# A minibinder against a Maribacter HMA domain

The binder covers a patch of loop and helix where cysteines and a glycine lie among charged side chains. This surface belongs to an HMA domain-containing protein from an unclassified Maribacter. Every structure and binding effect here is computed, not measured.

Target: MSNSILRQDVVEKNTSIEHNQRTSTAIVGIDGMACQEGCADKIGLNLQNTPGVIAAEVSYEKKEALVKFNPEVVSIAELESVITSTKVKTYVYSINSITIKE

Starting binder, 73 residues: PPSYSEEEEDAIIDILLRKLRRYERRYGRRLPGLDRREARRYFRAYVAQGKPVDDEDDIDFFVGYVVENYLRS

A model of the two together, with the target as the first chain:
Amino acid sequence: MSNSILRQDVVEKNTSIEHNQRTSTAIVGIDGMACQEGCADKIGLNLQNTPGVIAAEVSYEKKEALVKFNPEVVSIAELESVITSTKVKTYVYSINSITIKE
Amino acid sequence: PPSYSEEEEDAIIDILLRKLRRYERRYGRRLPGLDRREARRYFRAYVAQGKPVDDEDDIDFFVGYVVENYLRS
């Protein structure tokens, strides 16, 4: 018994172009921050404004950044550069560890 | 050490208290008992160390100072 005479094939309409939404997560240990508001939040803002970064949170308490990103748009080296090139007054930041999670 | 008029001090304290409300929402933590008198004491202690509060970056460092010293007191 056929239930659909006017069946439309809508599968292709919902098949988005494989927009590669691959995401990776980097946990980056950071030295040189003096507080959350003056240092960590500024690094976070720069990361959040980087094309390919989906989300970024920098914690002074944990001394680390948690960054979700699209690895086809932005590389680990670029993320490192955003962090190390951030300058606030005389503060300069450096990286002591990187852990990547897929 | 930098010096500020009462009007400048009050303006900076207004900004501090506004940013601390944002901090409370962001981290789910309360800063009970921090009123304008307490904020002024922190401001004066901060400036007495020779630290300026002349631009937005300076203000953010001042906010960080208050958070660290208030939360740890």

At the start, binder F61 rests on target C35, G38, C39, V88 and Y91. Nearby binder aspartates pair with target K42 and K89, while helix 1 meets target Q36, E37 and D41.

Each candidate is built on the template, the best design so far, and its swaps carry forward only if it becomes the new template. Residues belong to the binder unless marked as the target's.

## The charged rim

Candidate 1. Swapped into the template, D54→E, D60→N and Y70→H are predicted to impair binding. Of the original residues, only D60 has a steady partner, forming a salt bridge with target K42. Losing that charge may matter, but the new complex is too uncertain to assign blame.

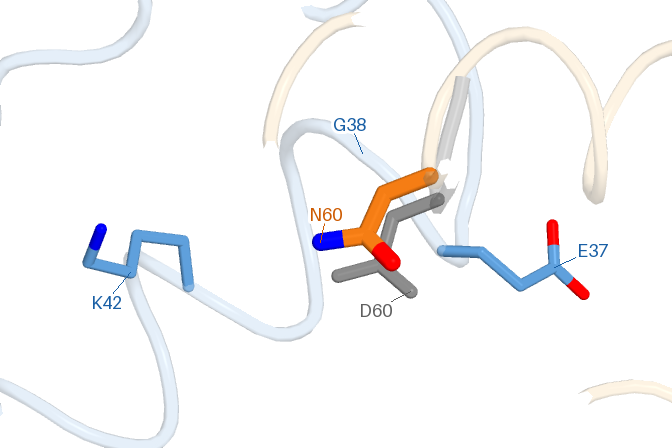
D60→N near target E37, G38 and K42, with the old side chain gray, the new one orange and target residues blue. Throughout, dashed lines are the polar contacts of just the one model drawn; the discussion ignores those that don't recur across predictions.

Candidate 2. The binder bearing D60→E and V63→I is expected to stick far worse than the template. D60 pairs with target K42, and V63 leans on target E37. Both swaps preserve chemistry but add size, so crowding is plausible, though no reliable structure confirms it.

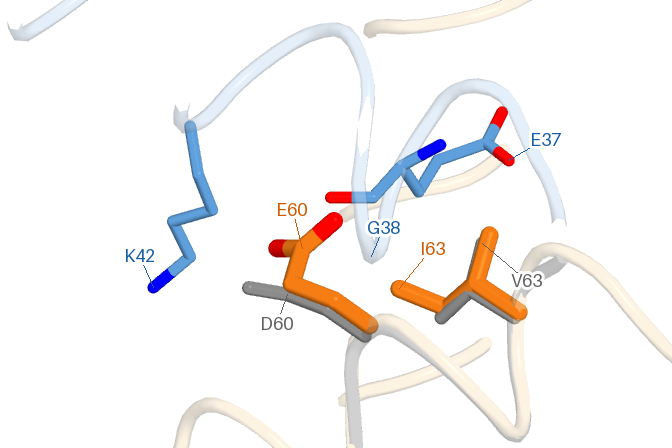
D60→E and V63→I overlaid on the template complex, beside target E37, G38 and K42.

Candidate 3. Relative to the template, R26→L, D55→N and V63→A seem to strongly disfavor the modelled complex. They remove charges that pair with target D41 and K89 and trim the side chain against target E37. Any of these could contribute, and the binder's placement is unresolved.

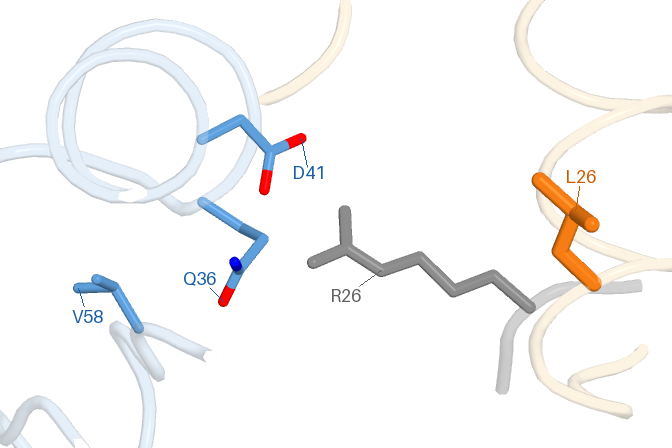
R26→L overlaid on the template complex, near target Q36, D41 and V58.

Candidate 4. Following R21→K and Y23→V, the complex shows improved predicted binding. Position 21 has no lasting contact either way, and V23 only grazes target E37, where tyrosine rested. R26 gains a salt bridge to that glutamate, perhaps because valine leaves it room. This becomes the template.

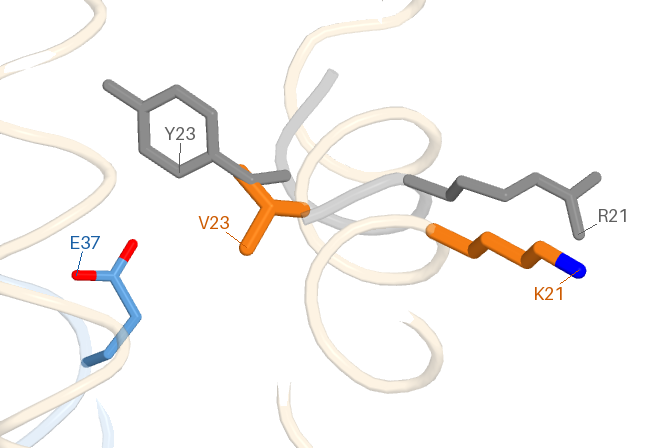
Y23→V and R21→K with target E37.

Candidate 5. D57→Y is a large predicted loss for binding. The aspartate pairs with target K42 and lies against target V88 and K89. A bulky neutral ring probably suits this lysine-flanked spot poorly, though no dependable arrangement emerges.

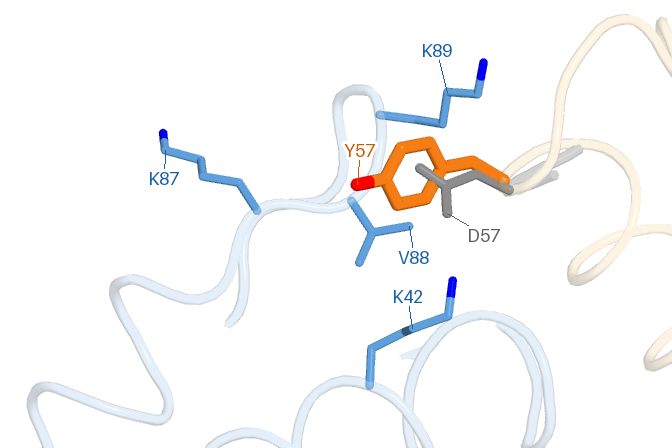
D57→Y overlaid on the template complex, among target K42, K87, V88 and K89.

Candidate 6. Swapped into the template, D55→Q and D60→I severely impair computed binding. The aspartates pair with target K89 and K42, respectively. The new geometry is uncertain, but neither replacement can form a salt bridge, which may account for the drop.

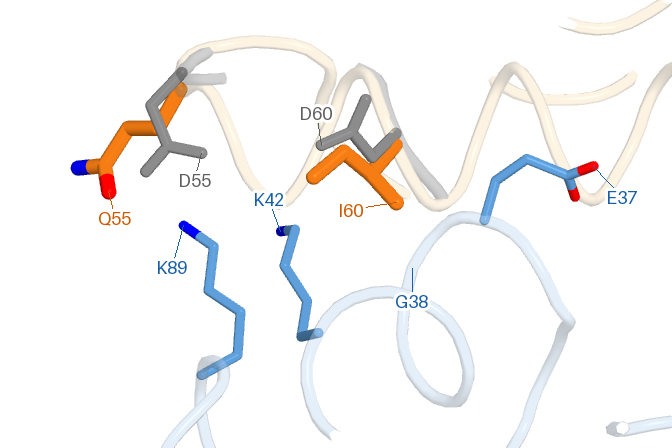
D60→I and D55→Q overlaid on the template complex, near target E37, G38, K42 and K89.

## Helix 3 and the cysteine patch

Candidate 7. The binder bearing F61→M is predicted to stick far better than the template. Methionine touches the same target residues: C35, G38, C39, V88 and Y91. Meanwhile D60 gains a backbone-to-backbone hydrogen bond with target G38, R26 settles against target Q36, and D58 against target K89. A flexible chain may let the helix seat more closely than a rigid ring does. M61 enters the template.

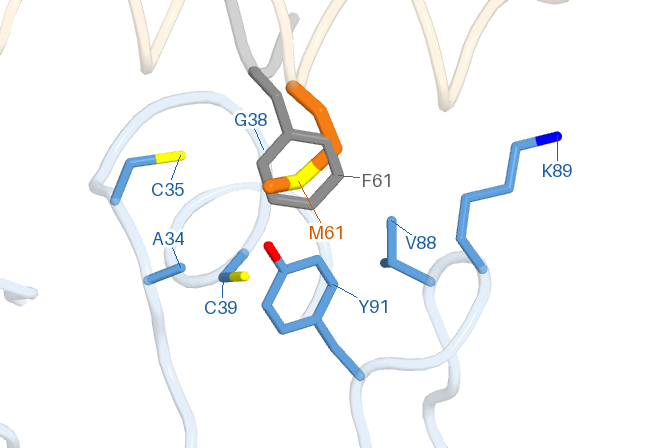
F61→M among target C35, G38, C39, V88 and Y91.

Candidate 8. Relative to the template, R26→Y, D57→W and D60→N are expected to strongly disfavor complex formation. Tyrosine cannot keep R26's salt bridges to target E37 and D41, and tryptophan adds bulk by target V88 and K89. Asparagine could in principle keep the backbone bond to target G38. No trustworthy structure results, and the effects cannot be separated.

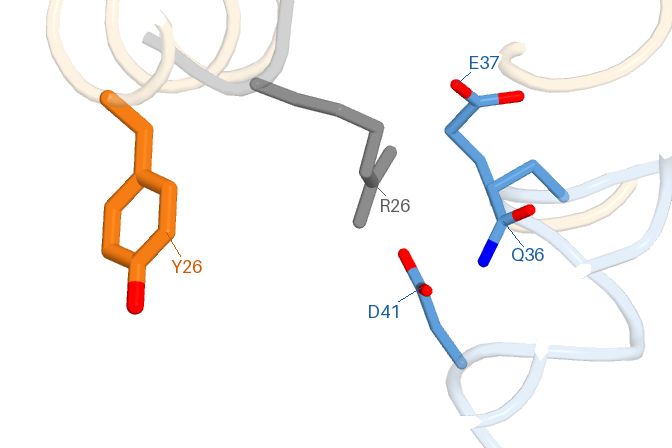
R26→Y overlaid on the template complex, beside target Q36, E37 and D41.

Candidate 9. Following M61→D and E68→V, the complex shows greatly impaired predicted binding. Aspartate puts a charge where methionine covers a largely nonpolar patch, which is probably costly. Valine also shortens the side chain that reaches target Y60. Where this binder would sit is unclear.

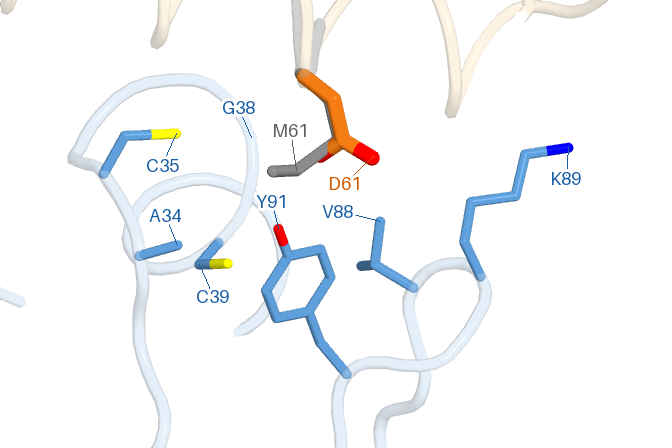
M61→D overlaid on the template complex, among target C35, G38, C39, V88 and Y91.

Candidate 10. D60→R with V67→A is a large computed loss for binding. D60 bonds to the backbone of target G38, and V67 touches target E37. Arginine may repel nearby target K42 while alanine gives up packing, although the new contacts cannot be established.

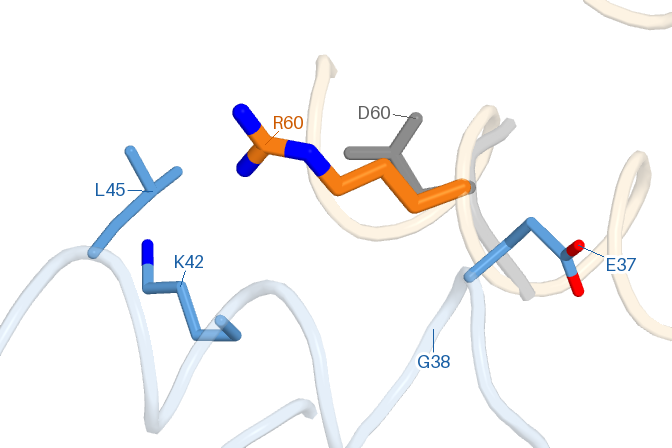
D60→R near target E37, G38, K42 and L45.

Candidate 11. Swapped into the template, G64→L sharply impairs predicted binding. Glycine just brushes target C35 and E37, and the leucine variant finds no convincing fit. Such light contact may mark a close approach with no room for a large side chain.

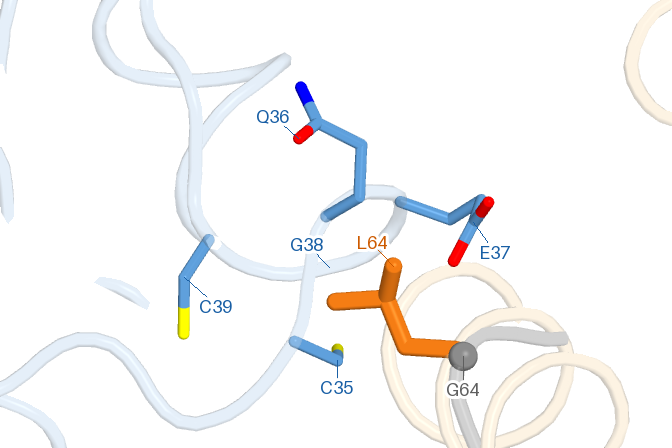
G64→L overlaid on the template complex, against target C35 through C39.

## The flanks of the interface

Candidate 12. The binder bearing G50→L, K51→G and D60→N is expected to stick better than the template. Positions 50 and 51 previously have no steady partners. Now L50 lies against target Y91, both L50 and P52 make backbone hydrogen bonds to target K89, and that lysine also meets Y46 and, faintly, G51. D57 shifts its packing from target V88 to target K42.

In exchange, N60 only skims target E37 and G38, D55 loses its salt bridge to target K89, and M61 leaves target C35. The new contacts around position 50 plausibly outweigh these losses. All three swaps join the template.

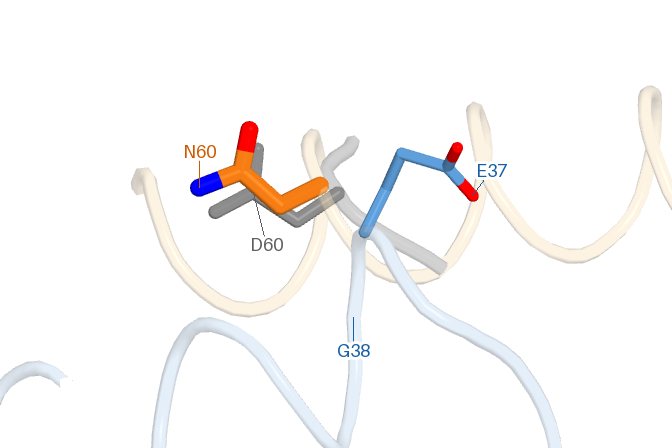
D60→N beside target E37 and G38.

Candidate 13. Relative to the template, E68→D seems to disfavor the modelled complex. Glutamate reaches target C35 and Y60, whereas the shorter aspartate holds neither. L50 slips off target Y91 and R72 loses a salt bridge to target E61, although M61 and V67 pick up target C35 and E37, respectively. Charge alone appears insufficient at position 68.

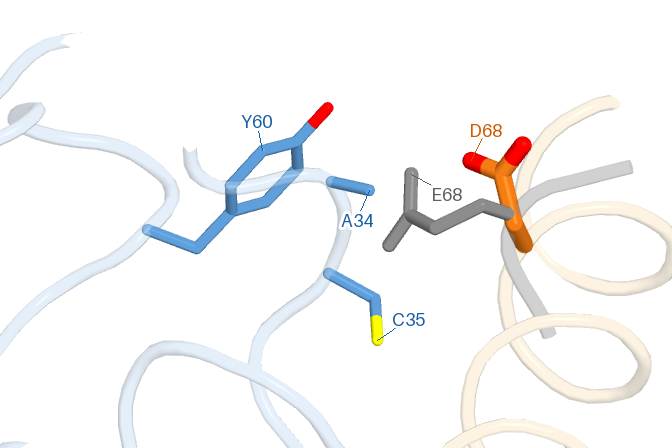
E68→D near target A34, C35 and Y60.

Candidate 14. Following E68→S, the complex shows impaired predicted binding. Serine misses target Y60 and merely grazes target A34 and C35. The R72 salt bridge again disappears, with the same gains at M61 and V67. Both shorter replacements suggest that glutamate's reach matters.

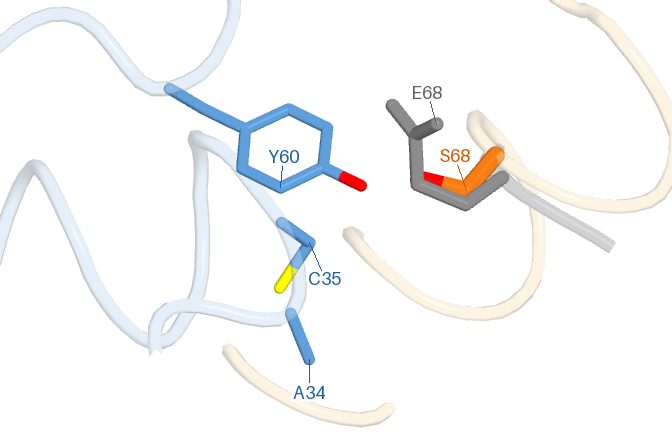
E68→S near target A34, C35 and Y60.

Candidate 15. V23→I with R72→L is a predicted gain for binding. Isoleucine rests on target E37, as valine does in the current template, and Y27 gains packing and a hydrogen bond there. L72 gives up the salt bridge to target E61, which therefore looks dispensable. A snugger fit around target E37 may explain the gain, but neither swap is tested alone. Both enter the template.

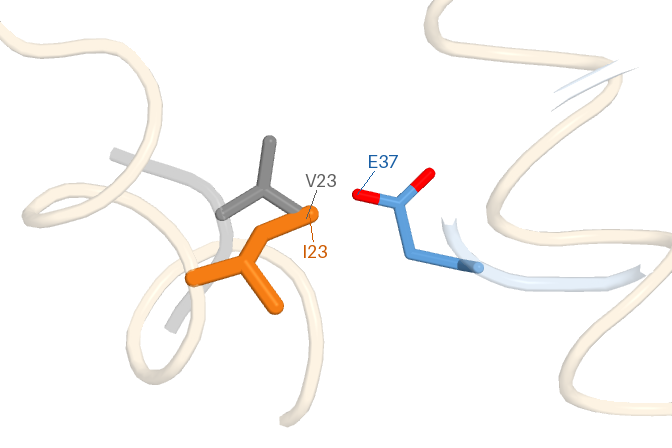
V23→I beside target E37.

Candidate 16. Swapped into the template, Y27→K, L50→G and G51→K greatly impair computed binding. K27 fails to hold target E37 despite its opposite charge. G50 loses target K89 and Y91, and K51 only brushes the latter. The backbone bonds from P52 to target K89 and from N60 to target G38, both present in the template, also go, as does R26's contact with target Q36. D55 regains target K89 and M61 target C35, apparently too little to compensate.

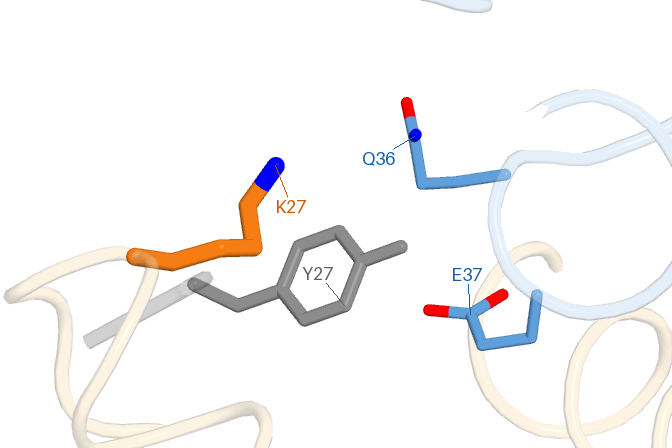
Y27→K near target Q36 and E37.

Candidate 17. The binder bearing V63→P and Y65→F is predicted to stick far worse than the template. Proline loses valine's contact with target E37, while position 65 stays marginal. N60 loses its bond to target G38 and M61 leaves target C39, consistent with proline distorting helix 3.

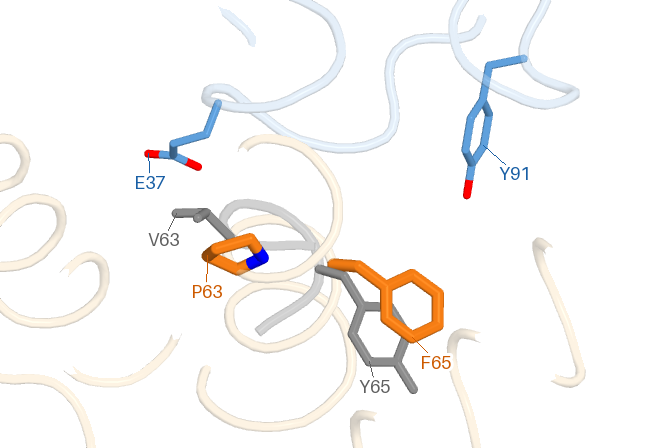
Y65→F and V63→P with target E37 and Y91.

Candidate 18. Relative to the template, R26→Q and D57→Y are computed to strongly disfavor complex formation. The swaps remove the charges paired with target E37, D41 and K42, and no credible placement is found. D57→Y fares badly alone in candidate 5, so it may suffice here.

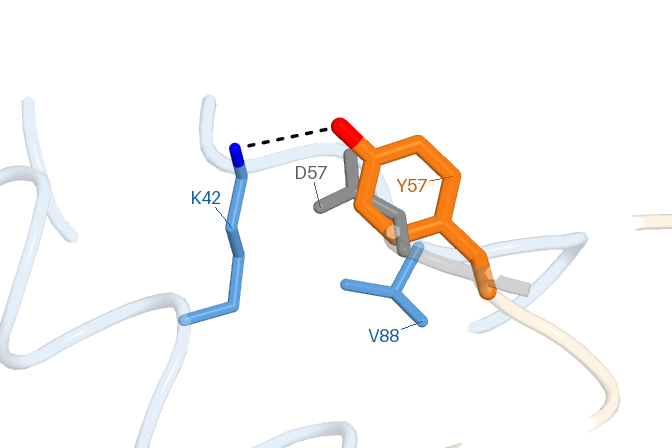
D57→Y beside target K42 and V88.

Candidate 19. Following L50→G, the complex shows much weaker predicted binding. Position 50 loses target Y91 and K89, P52 loses its backbone bond to that lysine, and the binder shifts. Leucine probably both supplies packing and steadies the end of helix 2, which flexible glycine would loosen.

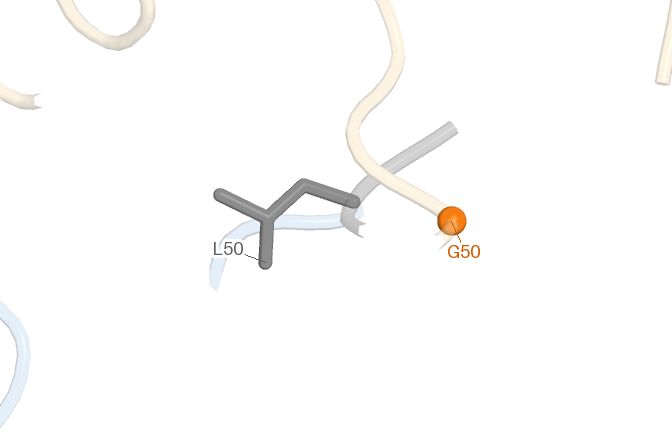
L50→G, with the previous binder overlaid on the new placement.

## What the target wants

The best design is candidate 15, predicted to bind far better than the start. It carries R21→K, Y23→I, G50→L, K51→G, D60→N, F61→M and R72→L.

Final binder: PPSYSEEEEDAIIDILLRKLKRIERRYGRRLPGLDRREARRYFRAYVAQLGPVDDEDDINMFVGYVVENYLLS

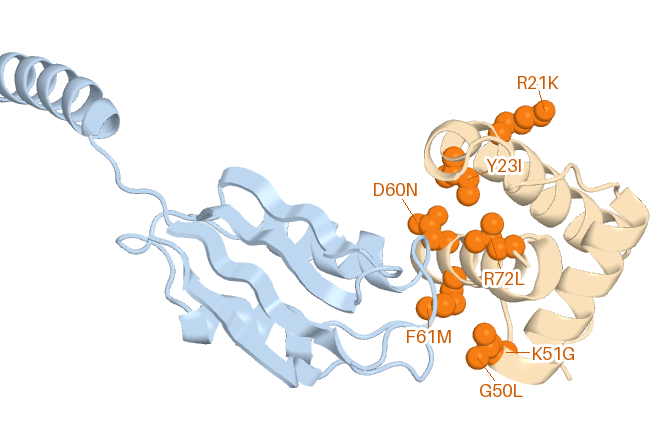
The whole final complex, with the target pale blue, the binder pale orange and side chains that differ from the start as orange spheres.

The predictions favor a flexible, nonpolar methionine at binder position 61, over target G38, C39, V88 and Y91. Around it they favor a closely seated helix 3, with glycine at 64, valine at 63, aspartate or asparagine at 60, and a glutamate at 68 long enough to reach target C35 and Y60.

On one flank, they favor leucine at 50 against target Y91, backbone hydrogen bonds to target K89, and acidic D57 and D58 facing target K42 and K89. On the other, they favor positive R26 pairing with target E37 and D41, while aliphatic I23 and hydrogen-bonding Y27 rest against target E37.

They disfavor tyrosine at 57, leucine at 64, shorter side chains at 68 and a return to glycine at 50. With less certainty, because these swaps come with others, they also argue against charge at 61, proline at 63, larger residues at 60 and losing the arginine at 26.